A loop phenylalanine, set between a proline and a threonine, marks the binding site on the gliding motility lipoprotein GldH from Prevotellaceae. The site consists mostly of loops, with charged residues around its nonpolar side chains. The binder is an 84-residue minibinder.

Target sequence: MTAVRRTIYILLAVMSLTMALTACDKAVVHDEFKPTPIEGWEKNDTMVYAVKRLARGGVYRQEVGLRITREFPFTGVSLLVERIVEPGHKVFADTLNCRLYDDEGNVKGRGVSLFQYNFILSDVEMQKGDSLNVRIRHLMKREILPGISDIGFRLEAR

Starting binder sequence: NKTDEEIKKVLDKMEKLMSGDGKYPLKYHFKLFKEEGGSPEEFLKKIKKYAEPDEGKEEAFEKLLEELLKLLKKWKEEQEEKNQ

Folding the sequences together gives this model.
């Protein structure tokens, strides 16, 4: 194998890897966290995420992000996640039951002072030009839910 | 520590009186209580605020809360004696 040919193969491999990394970065079309009030997150205080028209059709993964403080008192949180897809005004609603502690009572999230979680909601087929309005609120028995820092929504092409 | 183990046993009993998702994890909050150096009374206020015993279990839960307060005060006094 000549040195020139080997060098060419190495360069092609590097270019291929670079292109793959760039394509993976572009796969995320929405990734946004919104803060909740310091006093607590009220049940009727809906977090709204507007996803701009999609450049490509295909299958997308929907994820909900959650950042909690050490003061979050419960083992989990139940969320209502509503999505309205335009055009056509297609409405989807799911209850997401987020478990935050393991069976031994330890926090499962990553972090020291803030713990971040990502929960897969579902995969959904979308069309080019579709837009999405996402609405997230909590379904806990309490009106005011303490100890949440941020609620996020992420949409990623599969 | 003997008092620590007695507290954990009471917390285990109290956790058995609660079911469902999103409950208040008593042993975890006891761990935070020890780390933060809070008062027993403030810890019990948090438990009363957030913990919800199952229907029909309220009396048993309250009795365990009374026992827990006594043990927490004993534990706190033992920690203060060690620091003298």
């Amino acid at each position: 194998m000549t040195a020139v040919r080997r060098t060419i193969y190495i360069l092609l491999a590097v270019m291929s890897l670079t292109m793959a990394l760039t394509a993976c970065d572009k796969a995320v079309v929405h990734d946004e966290f919104k803060p909740t009030p310091i006093e607590g997150w009220e049940k009727n205080d809906t977090m709204v995420y507007a996803v701009k028209r999609l450049a490509r059709g295909g299958v997308y993964r929907q994820e909900v992000g959650l950042r909690i403080t050490r003061e979050f008192p419960f083992t989990g949180v139940s969320l209502l996640v509503e999505r309205i897809v335009e055009p056509g005004h297609k409405v989807f609603a799911d209850t997401l039951n987020c478990r935050l502690y393991d069976d031994e009572g330890n926090v499962k999230g990553r972090g020291v002072s803030l713990f971040q979680y990502n929960f897969i909601l579902s995969d959904v087929e979308m069309q080019k030009g579709d837009s999405l309005n996402v609405r997230i609120r909590h379904l806990m028995k309490r009106e005011i839910l303490p100890g949440i820092s941020d609620i996020g929504f992420r949409l990623e092409a599969r | 520590n003997k008092t620590d183990e007695e507290i954990k046993k009471v917390l285990d009993k109290m956790e058995k009186l609660m079911s469902g998702d999103g409950k208040y994890p008593l042993k975890y909050h006891f761990k935070l209580f020890k780390e933060e150096g809070g008062s027993p009374e403030e810890f019990l206020k948090k438990i009363k605020k957030y913990a919800e015993p199952d229907e029909g279990k309220e009396e048993a839960f309250e009795k365990l809360l009374e026992e827990l307060l006594k043990l927490l005060k004993k534990w706190k006094e033992e920690q203060e004696e060690k620091n003298q």

All structures and binding outcomes here are computed predictions rather than measurements. Each candidate is made from, and compared with, the best design so far, called the parent sequence.

At the outset, a binder loop carrying K23, Y24 and P25 lies against target P73, F74 and T75. Binder helix 2 contributes Y28 and H29, helix 3 contributes K49 and Y50, and the nearby E52 forms a salt bridge with target K141.

The first candidate carries Y28->F, which, per the model, probably leaves recognition of the target intact. Without its hydroxyl, the ring still rests on target Y101 and V107 but leaves G105. The edit is not kept.

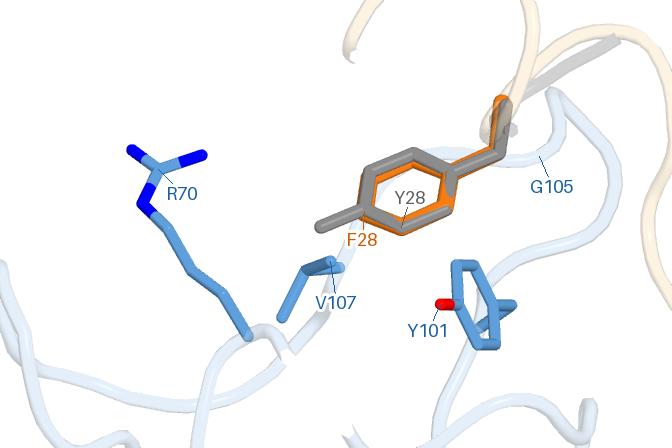
Binder Y28->F beside target R70, Y101, G105 and V107, with the old side chain gray, the new one orange and target residues blue. Throughout, dashed lines are the polar contacts of just the one model drawn; a bond that most other predictions lack is treated as absent in the text.

Relative to the parent sequence, Y50->I makes a poorer predicted binder. The tyrosine lies against target P73, F74, R142 and P146, whereas the isoleucine variant cannot be placed reliably. A shorter, branched side chain probably cannot cover this broad patch, and Y50 stays.

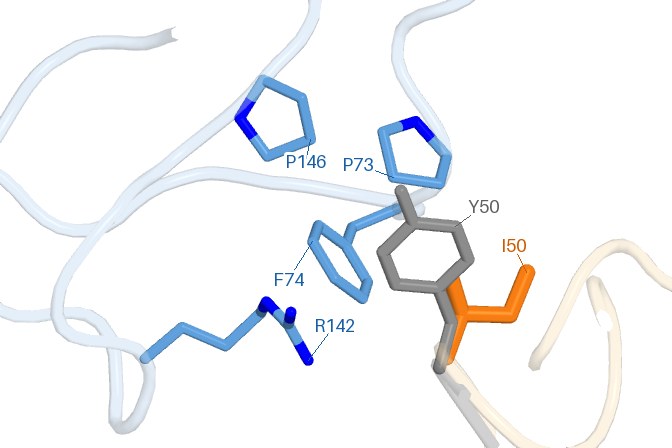
Y50->I laid onto the parent's pose, with target P73, F74, R142 and P146.

The predicted affinity with K49->Q about equals that of the parent sequence. Lysine hydrogen-bonds through its backbone to target R142, which glutamine only grazes. Neither that bond nor the charge appears decisive, and the parent stands.

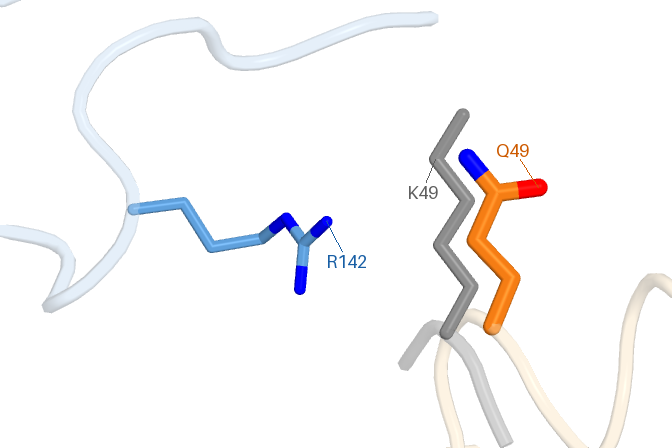
K49->Q near target R142.

In a word, the prediction for Y24->P is better. Tyrosine rests on target P73, while proline only brushes P73, F74 and T75. Elsewhere, binder D21 reaches target M140 and binder K27 reaches E104, although binder H29 loses its packing and hydrogen bond with P73. Proline restricts the backbone, so the benefit may come from loop shape rather than direct contact. This candidate becomes the parent sequence.

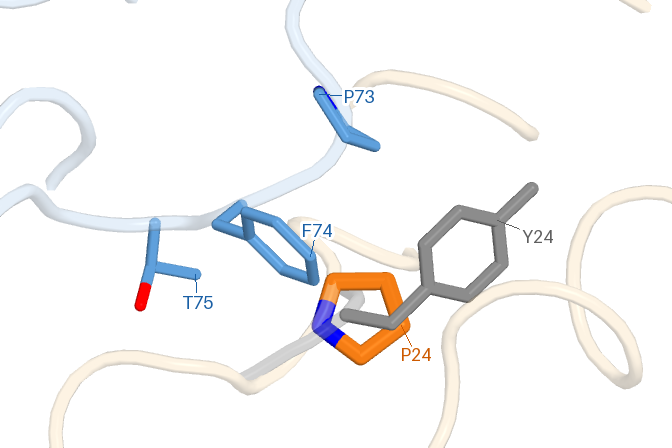
Y24->P beside target P73, F74 and T75.

With P25->W/K27->H, the binder is expected to bind less tightly. In the parent, P25 sits against target F74, T75 and Y101, and K27 against E104, but the variant has no dependable pose. Tryptophan may be too bulky, or histidine may suit the glutamate less than lysine does. The two effects cannot be separated, and both edits are dropped.

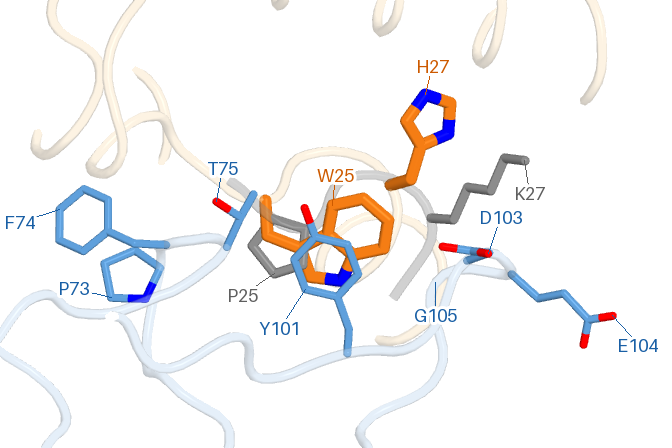
P25->W/K27->H with target P73, F74, T75, Y101 and E104.

Carrying G22->N, the binder forms a modelled interaction that roughly matches that of the parent sequence. Glycine skims target F74 and M140, while asparagine settles against F74 and K141. The added contact brings no clear benefit, so G22 remains.

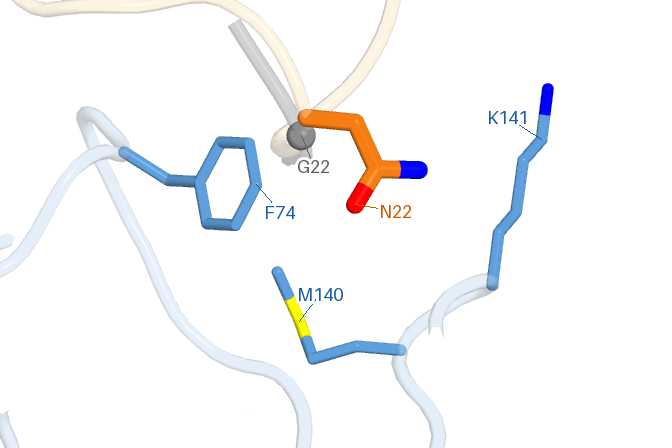
G22->N with target F74, M140 and K141.

Y28->F returns, now alongside P24, and per the model it probably enhances recognition greatly. The phenylalanine keeps the tyrosine's contacts with target Y101, G105 and V107 and adds R70 and F115. Since the same edit was neutral earlier, the proline may position the binder so that a ring without a hydroxyl can nestle further into this largely nonpolar patch. The edit joins the parent sequence.

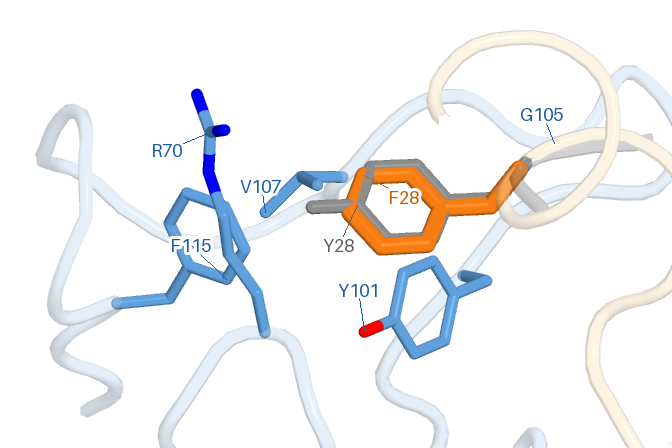
Y28->F among target R70, Y101, G105, V107 and F115.

Relative to the parent sequence, D21->E gives an essentially equivalent predicted binder. Both acids hydrogen-bond to target S78, and the longer one leans on S78 in place of M140. This looks like an even trade, and D21 is retained.

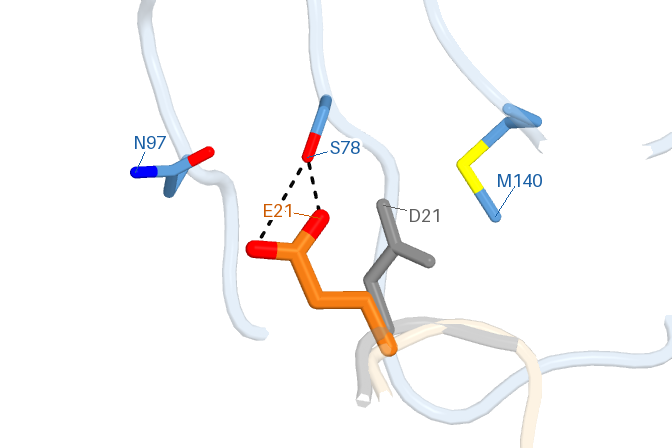
D21->E near target S78, N97 and M140.

The computed affinity with K23->W trails far behind that of the parent sequence. The backbone-to-backbone hydrogen bond with target T75 survives and the indole lies against T75, but a second hydrogen bond to that residue disappears. Binder K27 also exchanges its salt bridge with target E104 for a hydrogen bond to the D103 backbone. The large ring may disturb the seating of the loop and adjoining helix, and the edit is discarded.

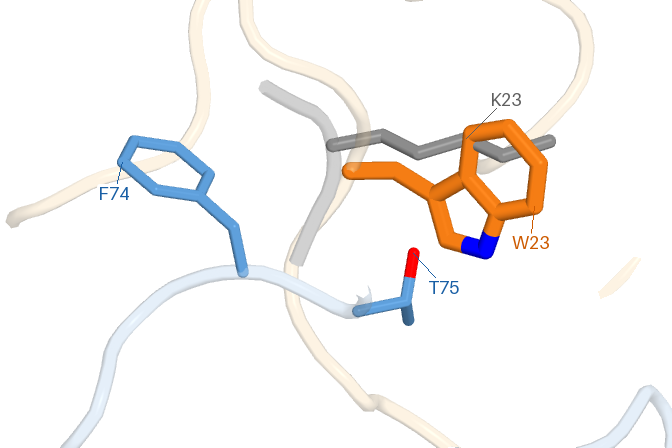
K23->W beside target F74 and T75.

For F28->H, the one-word prediction is worse. Histidine hydrogen-bonds to the backbone of target R70 and still meets Y101 and G105, but no longer reaches V107 or F115. Binder D21 gains a backbone hydrogen bond with target G76, and binder E35 a salt bridge with R70. However, binder E36 approaches the like-charged target E71, and binder E52 loses a salt bridge with R142. The new polar bonds apparently fail to offset these changes and the lost nonpolar contact, so F28 stays.

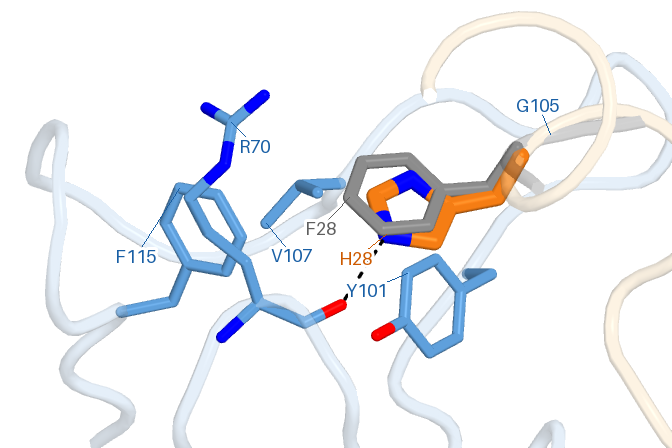
F28->H with target R70, Y101, G105, V107 and F115.

With E15->K/F28->Y, the binder is expected to bind much less tightly. In helix 1, lysine forms a salt bridge with target D103, which the glutamate hardly reached, and binder E35 pairs with target R70. Tyrosine, meanwhile, gives up the ring's contacts with R70 and F115. Given the earlier comparison of these rings alongside P24, the restored hydroxyl is the likely cause, although the effect of K15 is not isolated. Neither edit is kept.

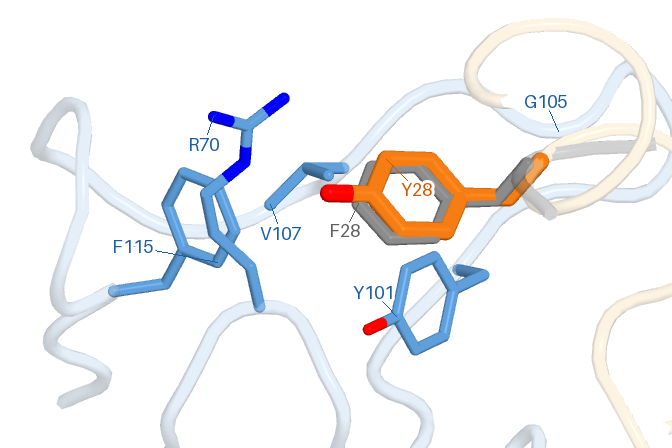
F28->Y with target R70, Y101, G105, V107 and F115.

Carrying E15->M/P25->N, the binder forms a modelled interaction stronger than that of the parent sequence. Asparagine preserves the proline's packing against target F74, T75 and Y101, extends it to P73, and hydrogen-bonds to the F72 backbone. Its own backbone also bonds to that of P73, plausibly through the amide hydrogen that proline lacks. Methionine merely brushes target T75, while the contacts of binder D21 with M140 and binder E52 with R142 lapse. The contacts point toward N25, but neither edit is tested alone. Both enter the parent sequence.

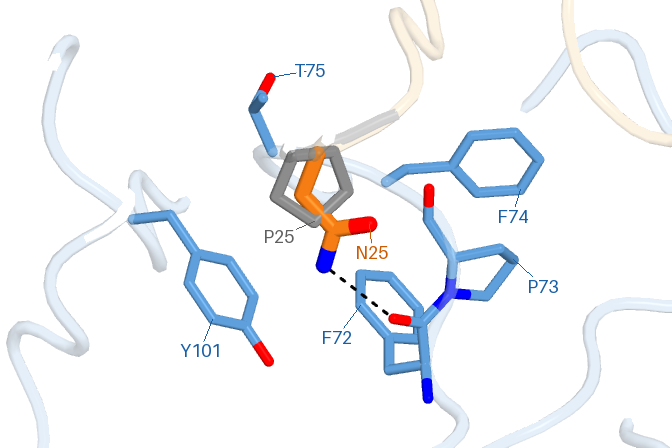
P25->N against target F72, P73, F74, T75 and Y101.

Per the model, E52->K probably impairs recognition of the target. The glutamate only just reaches target K141, and lysine makes no lasting contact. So small a contact change explains little, but a positive charge near target K141 and R142 may be repelled. E52 is retained.

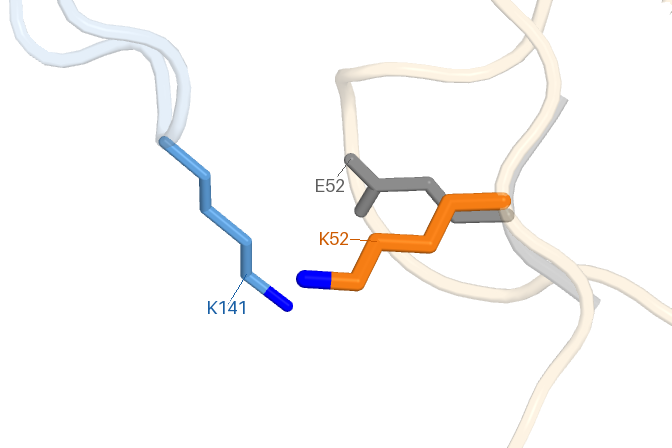
E52->K near target K141.

Relative to the parent sequence, E80->K yields a comparable predicted binder. Neither side chain at this helix 4 position engages the target, which probably explains why the charge reversal is tolerated. The parent is unchanged.

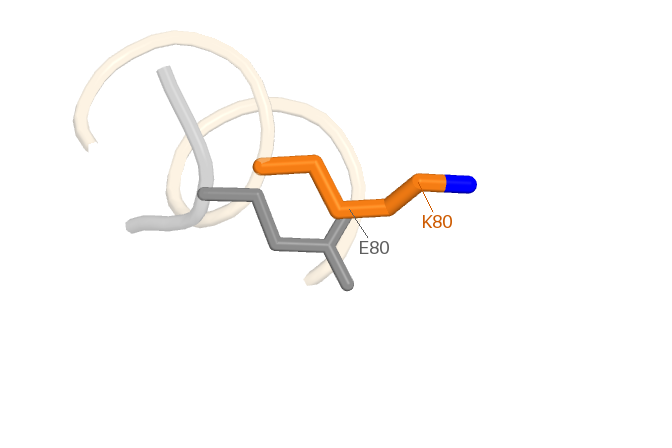
E80->K, with no target residue close enough to be drawn.

The predicted affinity with G22->D/F33->Y falls far short of that of the parent sequence. Aspartate lies against target F74 and K141, as asparagine did, and position 33 in helix 2 stays clear of the target with either ring. Binder H29 gains a hydrogen bond to the target F72 backbone, while binder Y50 loses P146. These shifts do not readily explain so large a loss. A charge beside F74 or a hydroxyl disturbing the binder's own packing could contribute, and both edits are dropped.

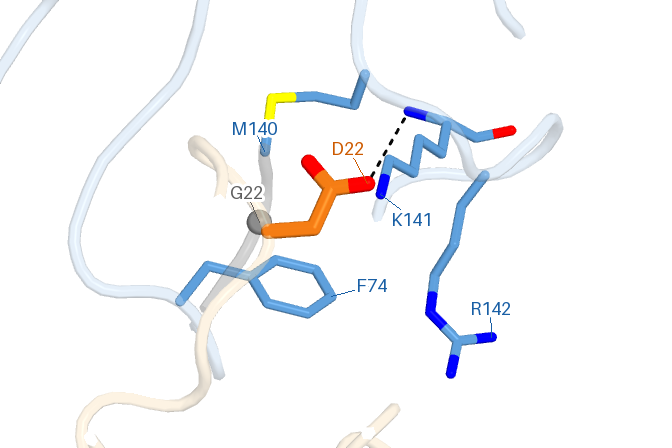
G22->D with target F74, M140, K141 and R142.

The best design overall carries E15->M/Y24->P/P25->N/Y28->F. It is predicted to bind far better than the starting design, and its interface is modelled with confidence.

Final binder sequence: NKTDEEIKKVLDKMMKLMSGDGKPNLKFHFKLFKEEGGSPEEFLKKIKKYAEPDEGKEEAFEKLLEELLKLLKKWKEEQEEKNQ

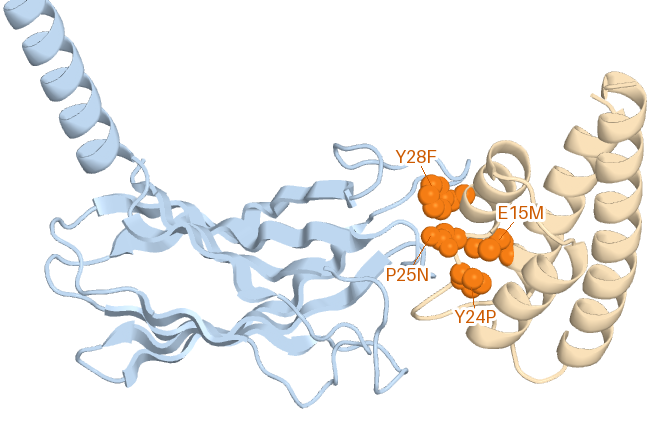
The final complex, with the target pale blue, the binder pale orange and side chains that differ from the start as orange spheres.

Against GldH, the predictions favor a binder loop that hydrogen-bonds to the backbone of target F72, P73 and T75, with lysine at 23, proline at 24 and a compact polar asparagine at 25, the last tested only together with M15. They also favor two aromatic anchors: F28, in combination with P24, against target R70, Y101, G105, V107 and F115, and Y50 across target P73, F74, R142 and P146. Around these, the modelled interface pairs binder K27, E36 and K46 with target E104, R70 and E71, respectively, and binder K31 hydrogen-bonds to target E104 and N106. Binder positions 21, 22, 49 and 80 tolerate the single edits tried. The predictions disfavor tryptophan at 23, a polar ring at 28 once P24 is present, isoleucine at 50 and lysine at 52, as well as the pairs W25/H27 and D22/Y33.